Antibody variants against a Bradymonadales Rieske domain-containing protein

The target is a Rieske domain-containing protein from Bradymonadales: MAGPVVDAVRFVDVAGVDEVVEGEGKIVFVGARRLALFRDGEDVHCIENRCPHAGGFLGLGRVEGCQVRCPRHDWAFDFTTGDCLSDPRYDVRRYPVRVEGGRVLVGVAE

The starting antibody Fv, with its heavy chain (HC) and light chain (LC) each numbered sequentially, is: VH: EVQLVESGGGLVQPGGSLRLSCAASGFTLDREWIHWVRQAPGKGLEWVGLISPHPGNTIYDPKFQDRATISADNSKNTAYLQMNSLRAEDTAVYYCARDYEDLLGYWGQGTLVTVSS VL: DIQMTQSPSSLSASVGDRVTITCRASRDIFNFLNWYQQKPGKAPKVLIYYANRLLEGVPSRFSGSGSGTDYTLTISSLQPEDFATYYCLQDYDPPYTFGQGTKVEIK

Structure prediction before any mutation:
Amino acid sequence: MAGPVVDAVRFVDVAGVDEVVEGEGKIVFVGARRLALFRDGEDVHCIENRCPHAGGFLGLGRVEGCQVRCPRHDWAFDFTTGDCLSDPRYDVRRYPVRVEGGRVLVGVAE
Amino acid sequence: EVQLVESGGGLVQPGGSLRLSCAASGFTLDREWIHWVRQAPGKGLEWVGLISPHPGNTIYDPKFQDRATISADNSKNTAYLQMNSLRAEDTAVYYCARDYEDLLGYWGQGTLVTVSS
Amino acid sequence: DIQMTQSPSSLSASVGDRVTITCRASRDIFNFLNWYQQKPGKAPKVLIYYANRLLEGVPSRFSGSGSGTDYTLTISSLQPEDFATYYCLQDYDPPYTFGQGTKVEIK
Repeated sequence: MAGPVVDAVRFVDVAGVDEVVEGEGKIVFVGARRLALFRDGEDVHCIENRCPHAGGFLGLGRVEGCQVRCPRHDWAFDFTTGDCLSDPRYDVRRYPVRVEGGRVLVGVAE
Repeated sequence: EVQLVESGGGLVQPGGSLRLSCAASGFTLDREWIHWVRQAPGKGLEWVGLISPHPGNTIYDPKFQDRATISADNSKNTAYLQMNSLRAEDTAVYYCARDYEDLLGYWGQGTLVTVSS
Repeated sequence: DIQMTQSPSSLSASVGDRVTITCRASRDIFNFLNWYQQKPGKAPKVLIYYANRLLEGVPSRFSGSGSGTDYTLTISSLQPEDFATYYCLQDYDPPYTFGQGTKVEIK
């Protein structure tokens, strides 16, 4: 069960693609909204940054493969699907990503 | 128009309880993090706790953990703060606040609770 | 729990002065620090989030800086409407905690 994908109406430049390092999350901003970027090879994925359990920051979590573990309670999320592997009720929202001209663009609904 | 309106304040005796309401309009609570913050007269801001959206997990400052309960009724689009065993030190304006786009930026007007015999 | 120590507790300054307010966290909060302005009888308003990002509509004379445990709010040229109490808030790890506030008075 994958987390929902945001229906993007515009794309926002949030980072250089080289700033998103394999094995680490990166927190980026659209306005005050915090989103978390993760690298999987040549792909970049974006999920909401706030863990739905207790608000820990997924962009600061430990990355193992395609999973990130929330630093507060060690809950695991697949950042390619938005699934919470620790409890299926706690999926996270996914944001569309484009990589253009060395930049990471994130699709937002607003 | 996004609004938060607190109610239920007033005069309460020591040892009593309060139950405050935070009515939301212009958005739905089932996707929003709601916080309660209080401010004693002439004093600073003090975070009481929060309720997450689904499934409604709560976190409190430890000083309130044993006597505070935050809840929400999504059918009424309203969050609540219940506090028991009130003391004079609980006299404060109580705010509810919306955590929107990860920023605690939308606050109600507050409701005054006075704990006095 | 993360403790926030804000200083000074009050200050007086003239219009046009540069005003500096500091907050110290008891451990690293990774720039998850916001600054709020509160005028008498009103709810707080956010000025700055993530240590140094100015909220839209906030005058450019306000700025934030710092990292790790030490953070600063600066008003580069104080105006009469800046009379208020200012609070920092860490929103890194619950329980979220405010500094005790700084009252800024215009001479």

All structures and binding outcomes here are computational predictions, and none has been measured.

1. Problem: LC Asp91, in CDR-L3, forms a salt bridge with target Arg34. What happens when LC D91N keeps its shape but removes its charge? Solution: The mutant underperforms the starting design in silico, so the start remains the incumbent. No reliable bound arrangement is predicted, which suggests that a neutral amide cannot replace the carboxylate beside this arginine.

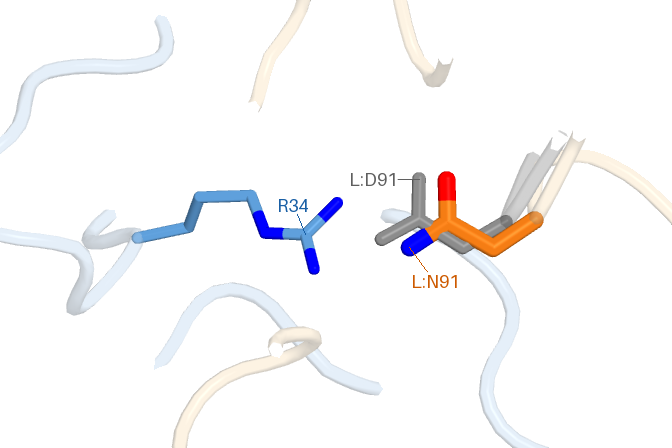
LC D91N laid onto the starting pose near target Arg34, with the old side chain in gray, the new one in orange and the target in blue. In every panel, a dashed line is a polar contact in that particular model; the text counts only contacts that most of the models share.

2. Problem: HC Pro55, in CDR-H2, rests against target Tyr90. How does the longer, more flexible side chain of HC P55M fare? Solution: It roughly matches the incumbent in silico and is not kept. Methionine reaches target Pro52 as well as Tyr90. The added contact may be offset by the loss of proline's rigidity.

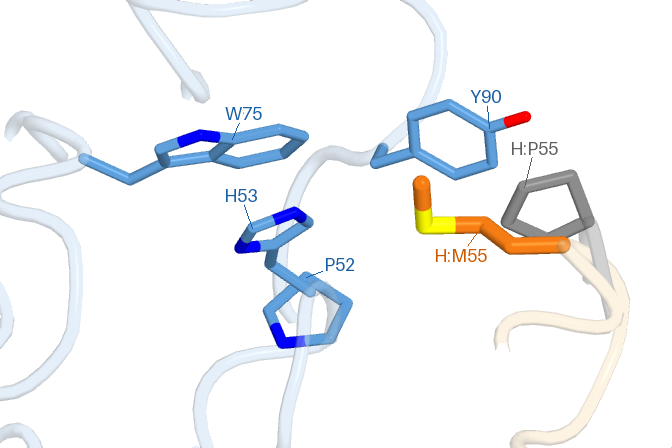
HC P55M with target Pro52, His53, Trp75 and Tyr90.

3. Problem: The ring of LC Tyr92, in CDR-L3, lies against target Phe57 and Leu60. What does LC Y92N do? Solution: This mutant underperforms in silico, and its placement on the target is uncertain. A small polar amide is probably a poor partner for a hydrophobic patch that an aromatic ring can cover.

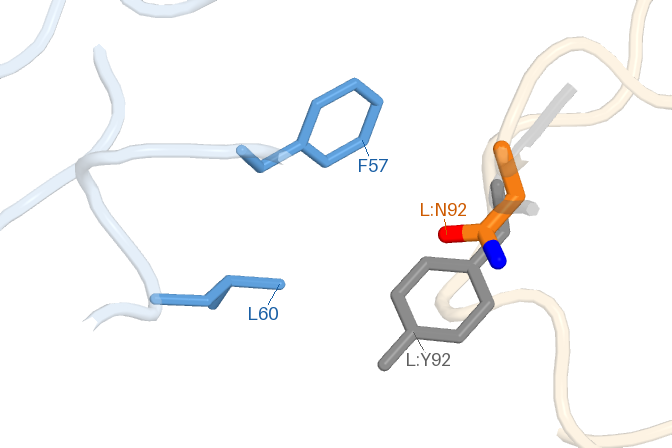
LC Y92N with target Phe57 and Leu60.

4. Problem: LC Tyr96, in CDR-L3, only grazes target Arg50. What follows when LC Y96F removes its hydroxyl? Solution: In silico, the mutant underperforms the incumbent and yields no dependable pose. A polar group may be useful here, but so faint a contact does not explain the result.

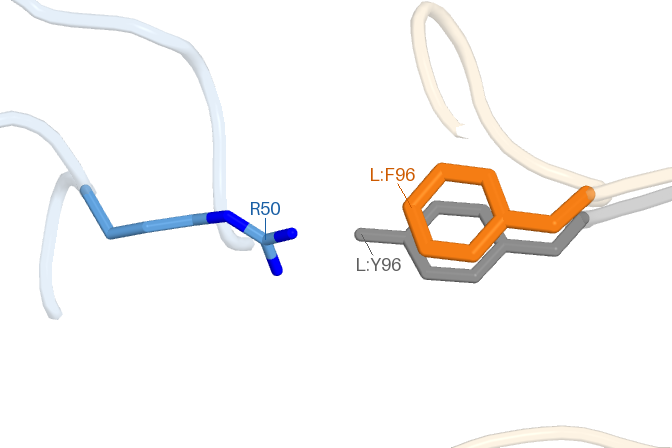
LC Y96F with target Arg50.

5. Problem: HC Asp102, in CDR-H3, makes a salt bridge with target Arg50 and sits against target Arg34, with which it shares hydrogen bonds involving the backbone. How does HC D102M compare? Solution: Methionine underperforms aspartate in silico, and the complex cannot be modelled with confidence. The likely cause is that its side chain offers neither the charge nor the hydrogen bonding of a carboxylate.

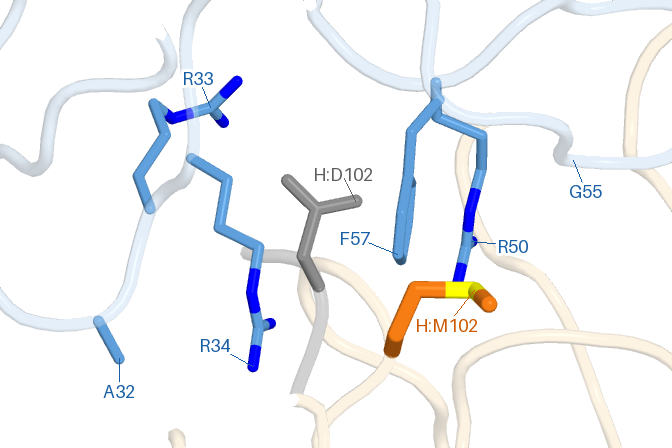
HC D102M with target Ala32, Arg33, Arg34, Arg50, Gly55 and Phe57.

6. Problem: Tyrosine can form hydrogen bonds and stack against arginine. What if HC D102Y puts it in place of the aspartate that engages target Arg34 and Arg50? Solution: The incumbent outperforms this mutant in silico. No convincing pose emerges, so the reason is an inference: the negative charge is missing again, and the ring may also crowd the site.

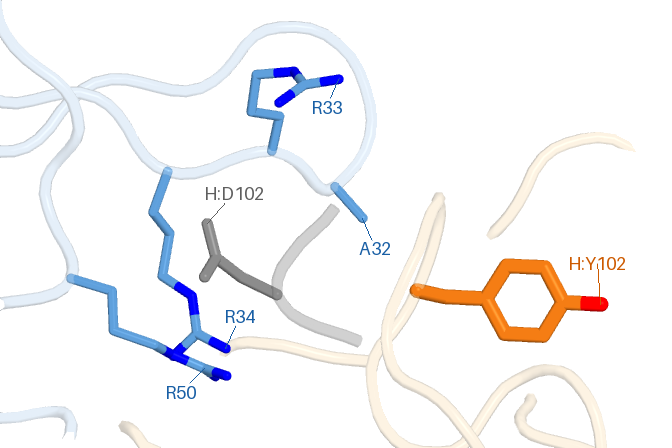
HC D102Y laid onto the starting pose, with target Ala32, Arg33, Arg34 and Arg50.

7. Problem: LC Phe32, in CDR-L1, nestles against target Ile27, Arg34 and Phe57. What is the effect of LC F32R? Solution: The mutant underperforms in silico, with no trustworthy binding geometry. Arginine probably fits the hydrophobic neighbours poorly, and it would bring a positive charge close to target Arg34.

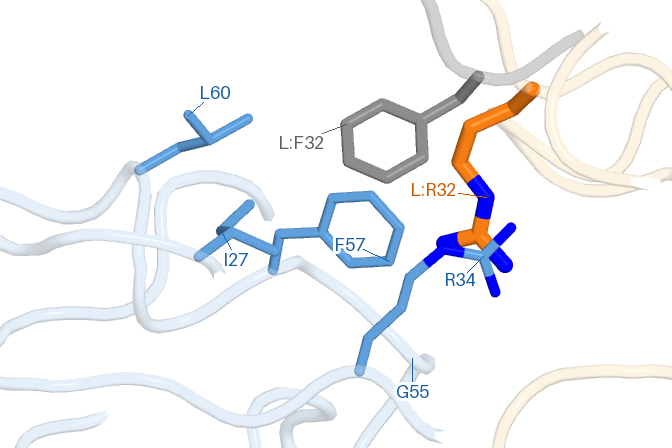
LC F32R with target Ile27, Arg34, Gly55, Phe57 and Leu60.

8. Problem: HC Glu101, in CDR-H3, meets target Arg33 through packing, a salt bridge and a hydrogen bond between their backbones. What does shortening it with HC E101D do? Solution: The mutant is about level in silico, and the incumbent stays. Aspartate still leans on target Arg33 but loses the salt bridge and the hydrogen bond, so those interactions seem to contribute little in this design.

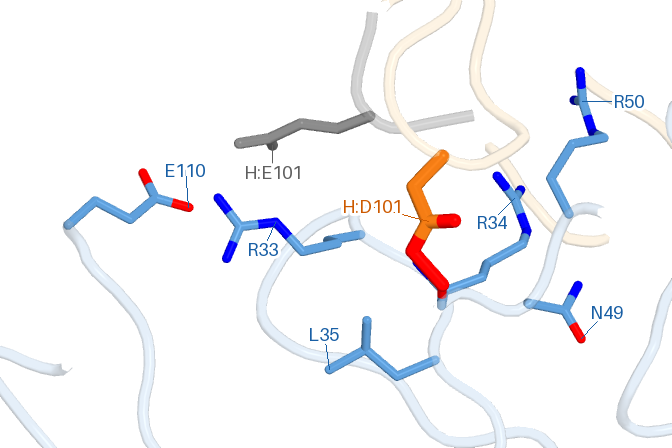
HC E101D with target Arg33, Arg34, Leu35, Asn49, Arg50 and Glu110.

9. Problem: LC Y96Q replaces the tyrosine that brushes target Arg50 with a flexible amide. How does it fare? Solution: It performs much like the incumbent in silico and is not carried forward. Glutamine makes no lasting contact with the target. Since glutamine is tolerated and phenylalanine is not, polarity may matter more than the ring here, though the contacts do not show why.

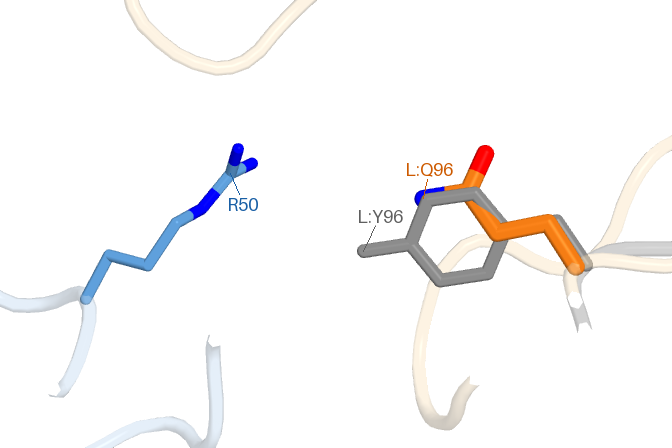
LC Y96Q with target Arg50.

10. Problem: HC Ser52, in CDR-H2, is in only light contact with target Pro52 and His53. What happens when HC S52K installs a long, positively charged side chain? Solution: The mutant outperforms the incumbent in silico by a wide margin and takes its place. Lysine presses against target Pro52, and contacts appear elsewhere too. HC Arg31 forms a salt bridge with target Asp91, HC Trp33 reaches target Cys51, and HC Asn57 hydrogen-bonds to the backbone of target Pro52. Lysine makes no salt bridge itself, so its hydrocarbon stem plausibly fills space and helps seat the neighbouring loops.

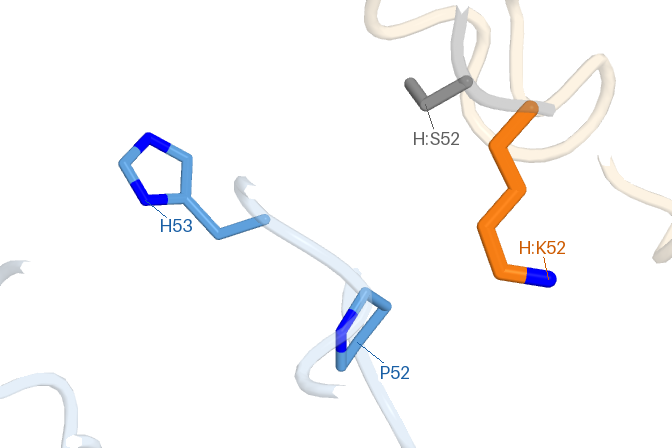
HC S52K with target Pro52 and His53.

11. Problem: In the incumbent, which now carries HC S52K, LC Tyr92 lies against target Phe57. What does removing its hydroxyl with LC Y92F do? Solution: Phenylalanine outperforms tyrosine in silico, and the edit is kept. The ring still meets target Phe57, so no new contact accounts for the gain. Taken with the asparagine result, this suggests that the site prefers a large nonpolar side chain.

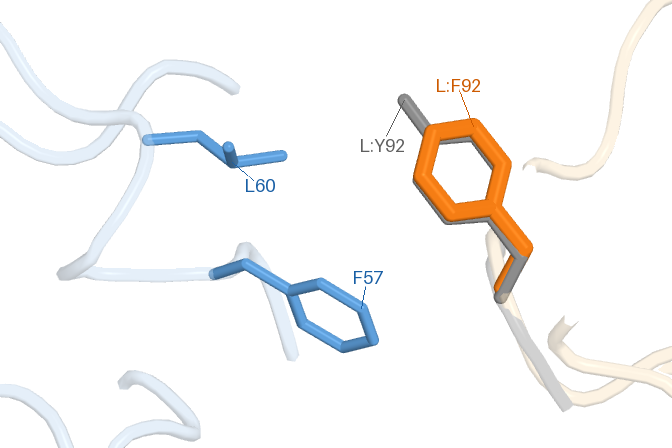
LC Y92F with target Phe57 and Leu60.

12. Problem: LC Phe30, in CDR-L1, has no consistent contact with the target. How does LC F30L compare with the incumbent, now HC S52K + LC Y92F? Solution: This mutant outperforms it in silico and becomes the incumbent. Leucine just reaches target Leu60. The smaller side chain may sit more easily at the edge of the hydrophobic patch, although such a light touch is not a full explanation.

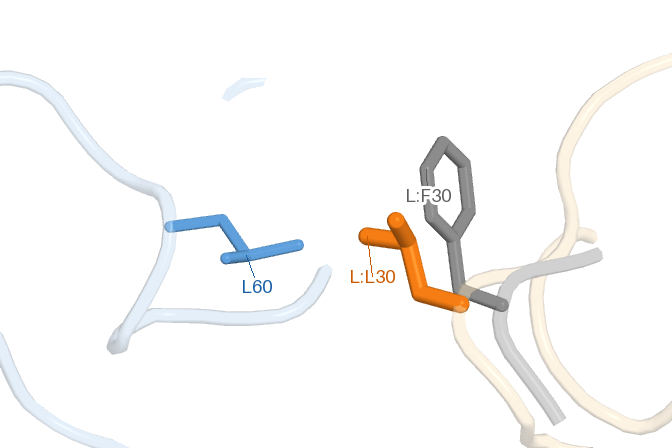
LC F30L with target Leu60.

13. Problem: HC Leu103, in CDR-H3, rests on target Ala32. What comes of exchanging it for its isomer with HC L103I? Solution: The mutant underperforms in silico, so leucine stays. Isoleucine also rests on target Ala32, and the contacts leave the difference unexplained. Branching closer to the backbone may suit the loop less well.

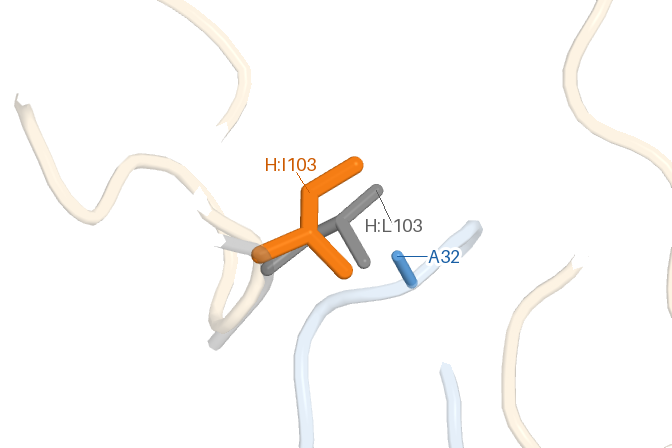
HC L103I with target Ala32.

14. Problem: LC Phe32 now contacts target Phe29 along with Ile27, Arg34 and Phe57. What if LC F32D places a negative charge near that arginine? Solution: The mutant underperforms heavily in silico, and no clear binding mode is predicted. With both arginine and aspartate faring worse here, the position seems to depend on nonpolar packing that neither charge replaces.

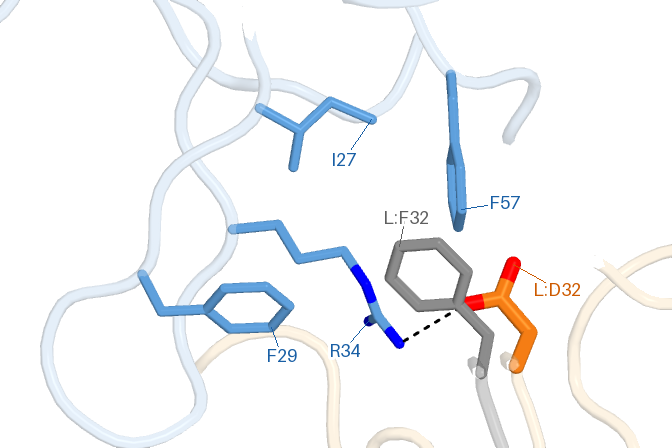
LC F32D with target Ile27, Phe29, Arg34 and Phe57.

15. Problem: HC Asp102 lies against target Arg33 and Arg34, hydrogen-bonds to the latter's backbone and pairs with target Arg50. How does the polar but neutral HC D102Q fare? Solution: In silico, it underperforms by a large margin. Glutamine contacts target Arg34, Arg50 and Phe57 and hydrogen-bonds to target Asn49, but the salt bridge is gone. Backbone hydrogen bonds are also lost between HC Glu101 and target Arg33 and between LC Asp91 and target Arg34, while target Phe29 trades LC Phe32 for LC Tyr49. As with methionine and tyrosine, the missing carboxylate is the likeliest cause.

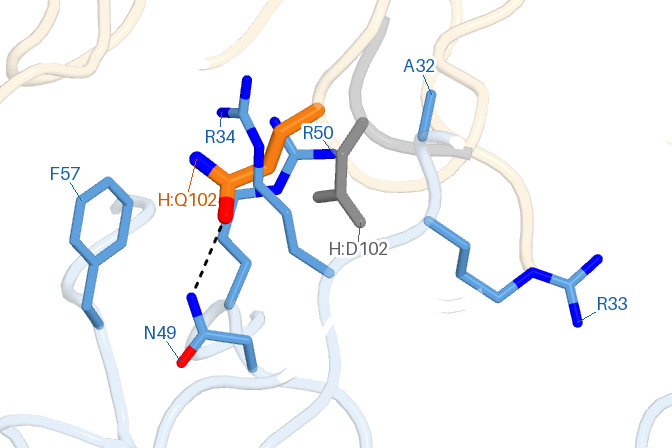
HC D102Q with target Ala32, Arg33, Arg34, Asn49, Arg50 and Phe57.

16. Problem: HC Glu101 still holds target Arg33 by packing, a salt bridge and a backbone hydrogen bond. What does HC E101D do in the present incumbent? Solution: The two are roughly tied in silico, and glutamate is retained. This time aspartate preserves all of those interactions. The position appears to tolerate either length of acidic side chain.

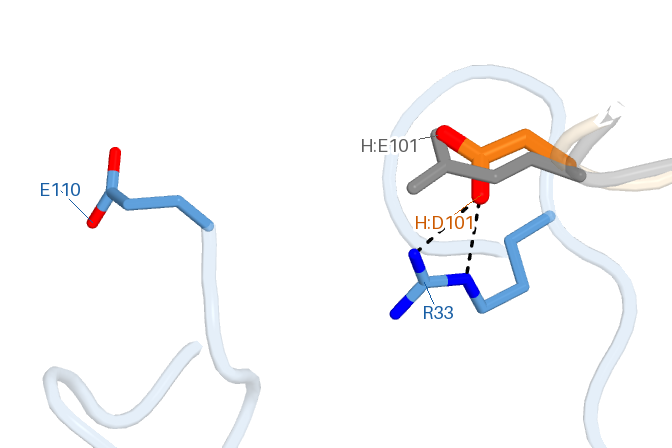
HC E101D with target Arg33 and Glu110.

17. Problem: LC Asp91 engages target Arg34 through a salt bridge and a backbone hydrogen bond. What happens when LC D91E keeps the charge and adds a methylene group? Solution: The incumbent far outperforms the mutant in silico. Glutamate leaves target Arg34 and pairs with target Arg50 instead. HC Glu101 gains contact with target Ala32 but loses its salt bridge to target Arg33, and HC Asp102 gains a backbone hydrogen bond to target Arg34. In CDR-L3, LC Phe92 and Pro94 lose their packing against target Leu60 and Arg72, respectively. Together with the asparagine result, this implies that both charge and reach matter.

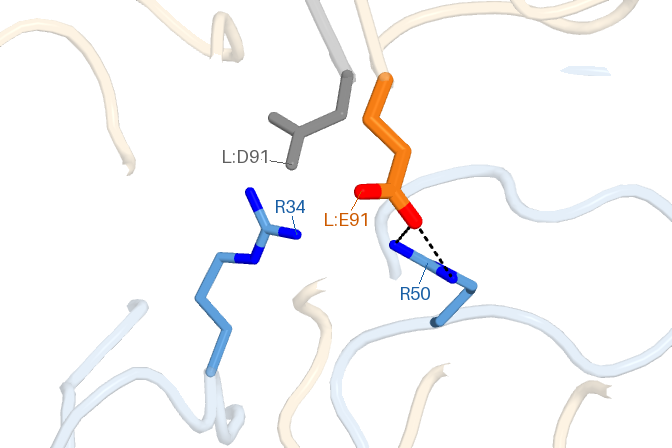
LC D91E with target Arg34 and Arg50.

18. Problem: LC Tyr49, a framework residue, covers Gly31 and Ala32 in a target loop. What follows when LC Y49S keeps a hydroxyl but removes the ring? Solution: The mutant underperforms sharply in silico and is dropped. Serine only skims target Ala32 and Arg34. HC Glu101 moves its backbone hydrogen bond from target Arg33 to Arg34, and it gains a salt bridge with target Arg93 and a hydrogen bond to target Tyr95. Meanwhile HC Trp33 loses target Cys51, and HC Asp102 loses target Arg33. The broad ring probably complements these small loop residues and helps hold CDR-H3 in register.

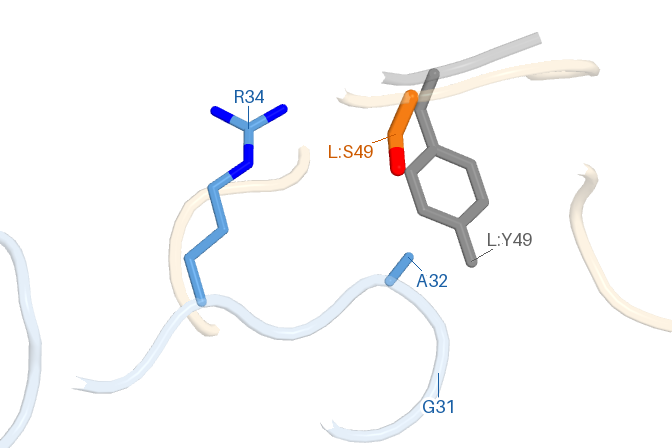
LC Y49S with target Gly31, Ala32 and Arg34.

The best design of the series carries HC S52K + LC Y92F + LC F30L. It far outperforms the start in silico, and its interface is predicted with confidence. Its sequence is: VH: EVQLVESGGGLVQPGGSLRLSCAASGFTLDREWIHWVRQAPGKGLEWVGLIKPHPGNTIYDPKFQDRATISADNSKNTAYLQMNSLRAEDTAVYYCARDYEDLLGYWGQGTLVTVSS VL: DIQMTQSPSSLSASVGDRVTITCRASRDILNFLNWYQQKPGKAPKVLIYYANRLLEGVPSRFSGSGSGTDYTLTISSLQPEDFATYYCLQDFDPPYTFGQGTKVEIK

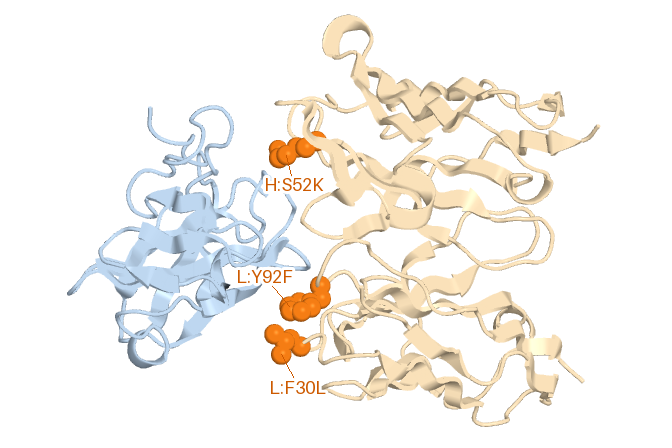
The whole final complex, with the target in pale blue, the binder in pale orange and the side chains of HC S52K + LC Y92F + LC F30L as orange spheres.

The predictions favor a binder that meets this target's arginines with well-placed acids. Aspartate is preferred at HC 102, facing target Arg50, and at LC 91, facing target Arg34, while HC 101 accepts either acid beside target Arg33. HC Asp99 and LC Asp93 add modelled salt bridges to target Arg50 and Arg72, respectively, though no mutant tests them.

Around these charges, the predictions favor aromatic packing: LC Phe32 against target Ile27, Phe29, Arg34 and Phe57, LC Phe92 against target Phe57 and Leu60, and LC Tyr49 over target Gly31 and Ala32. Lysine at HC 52, against target Pro52, gives the largest predicted gain. Leucine is preferred to phenylalanine at LC 30 and to isoleucine at HC 103. In the starting design, HC 55 tolerates methionine, and LC 96 tolerates glutamine but not phenylalanine.

The edits to avoid, on these predictions, are those that neutralize HC Asp102 or LC Asp91, lengthen LC Asp91, or replace the rings at LC 32, 49 and 92 with charged or small polar side chains.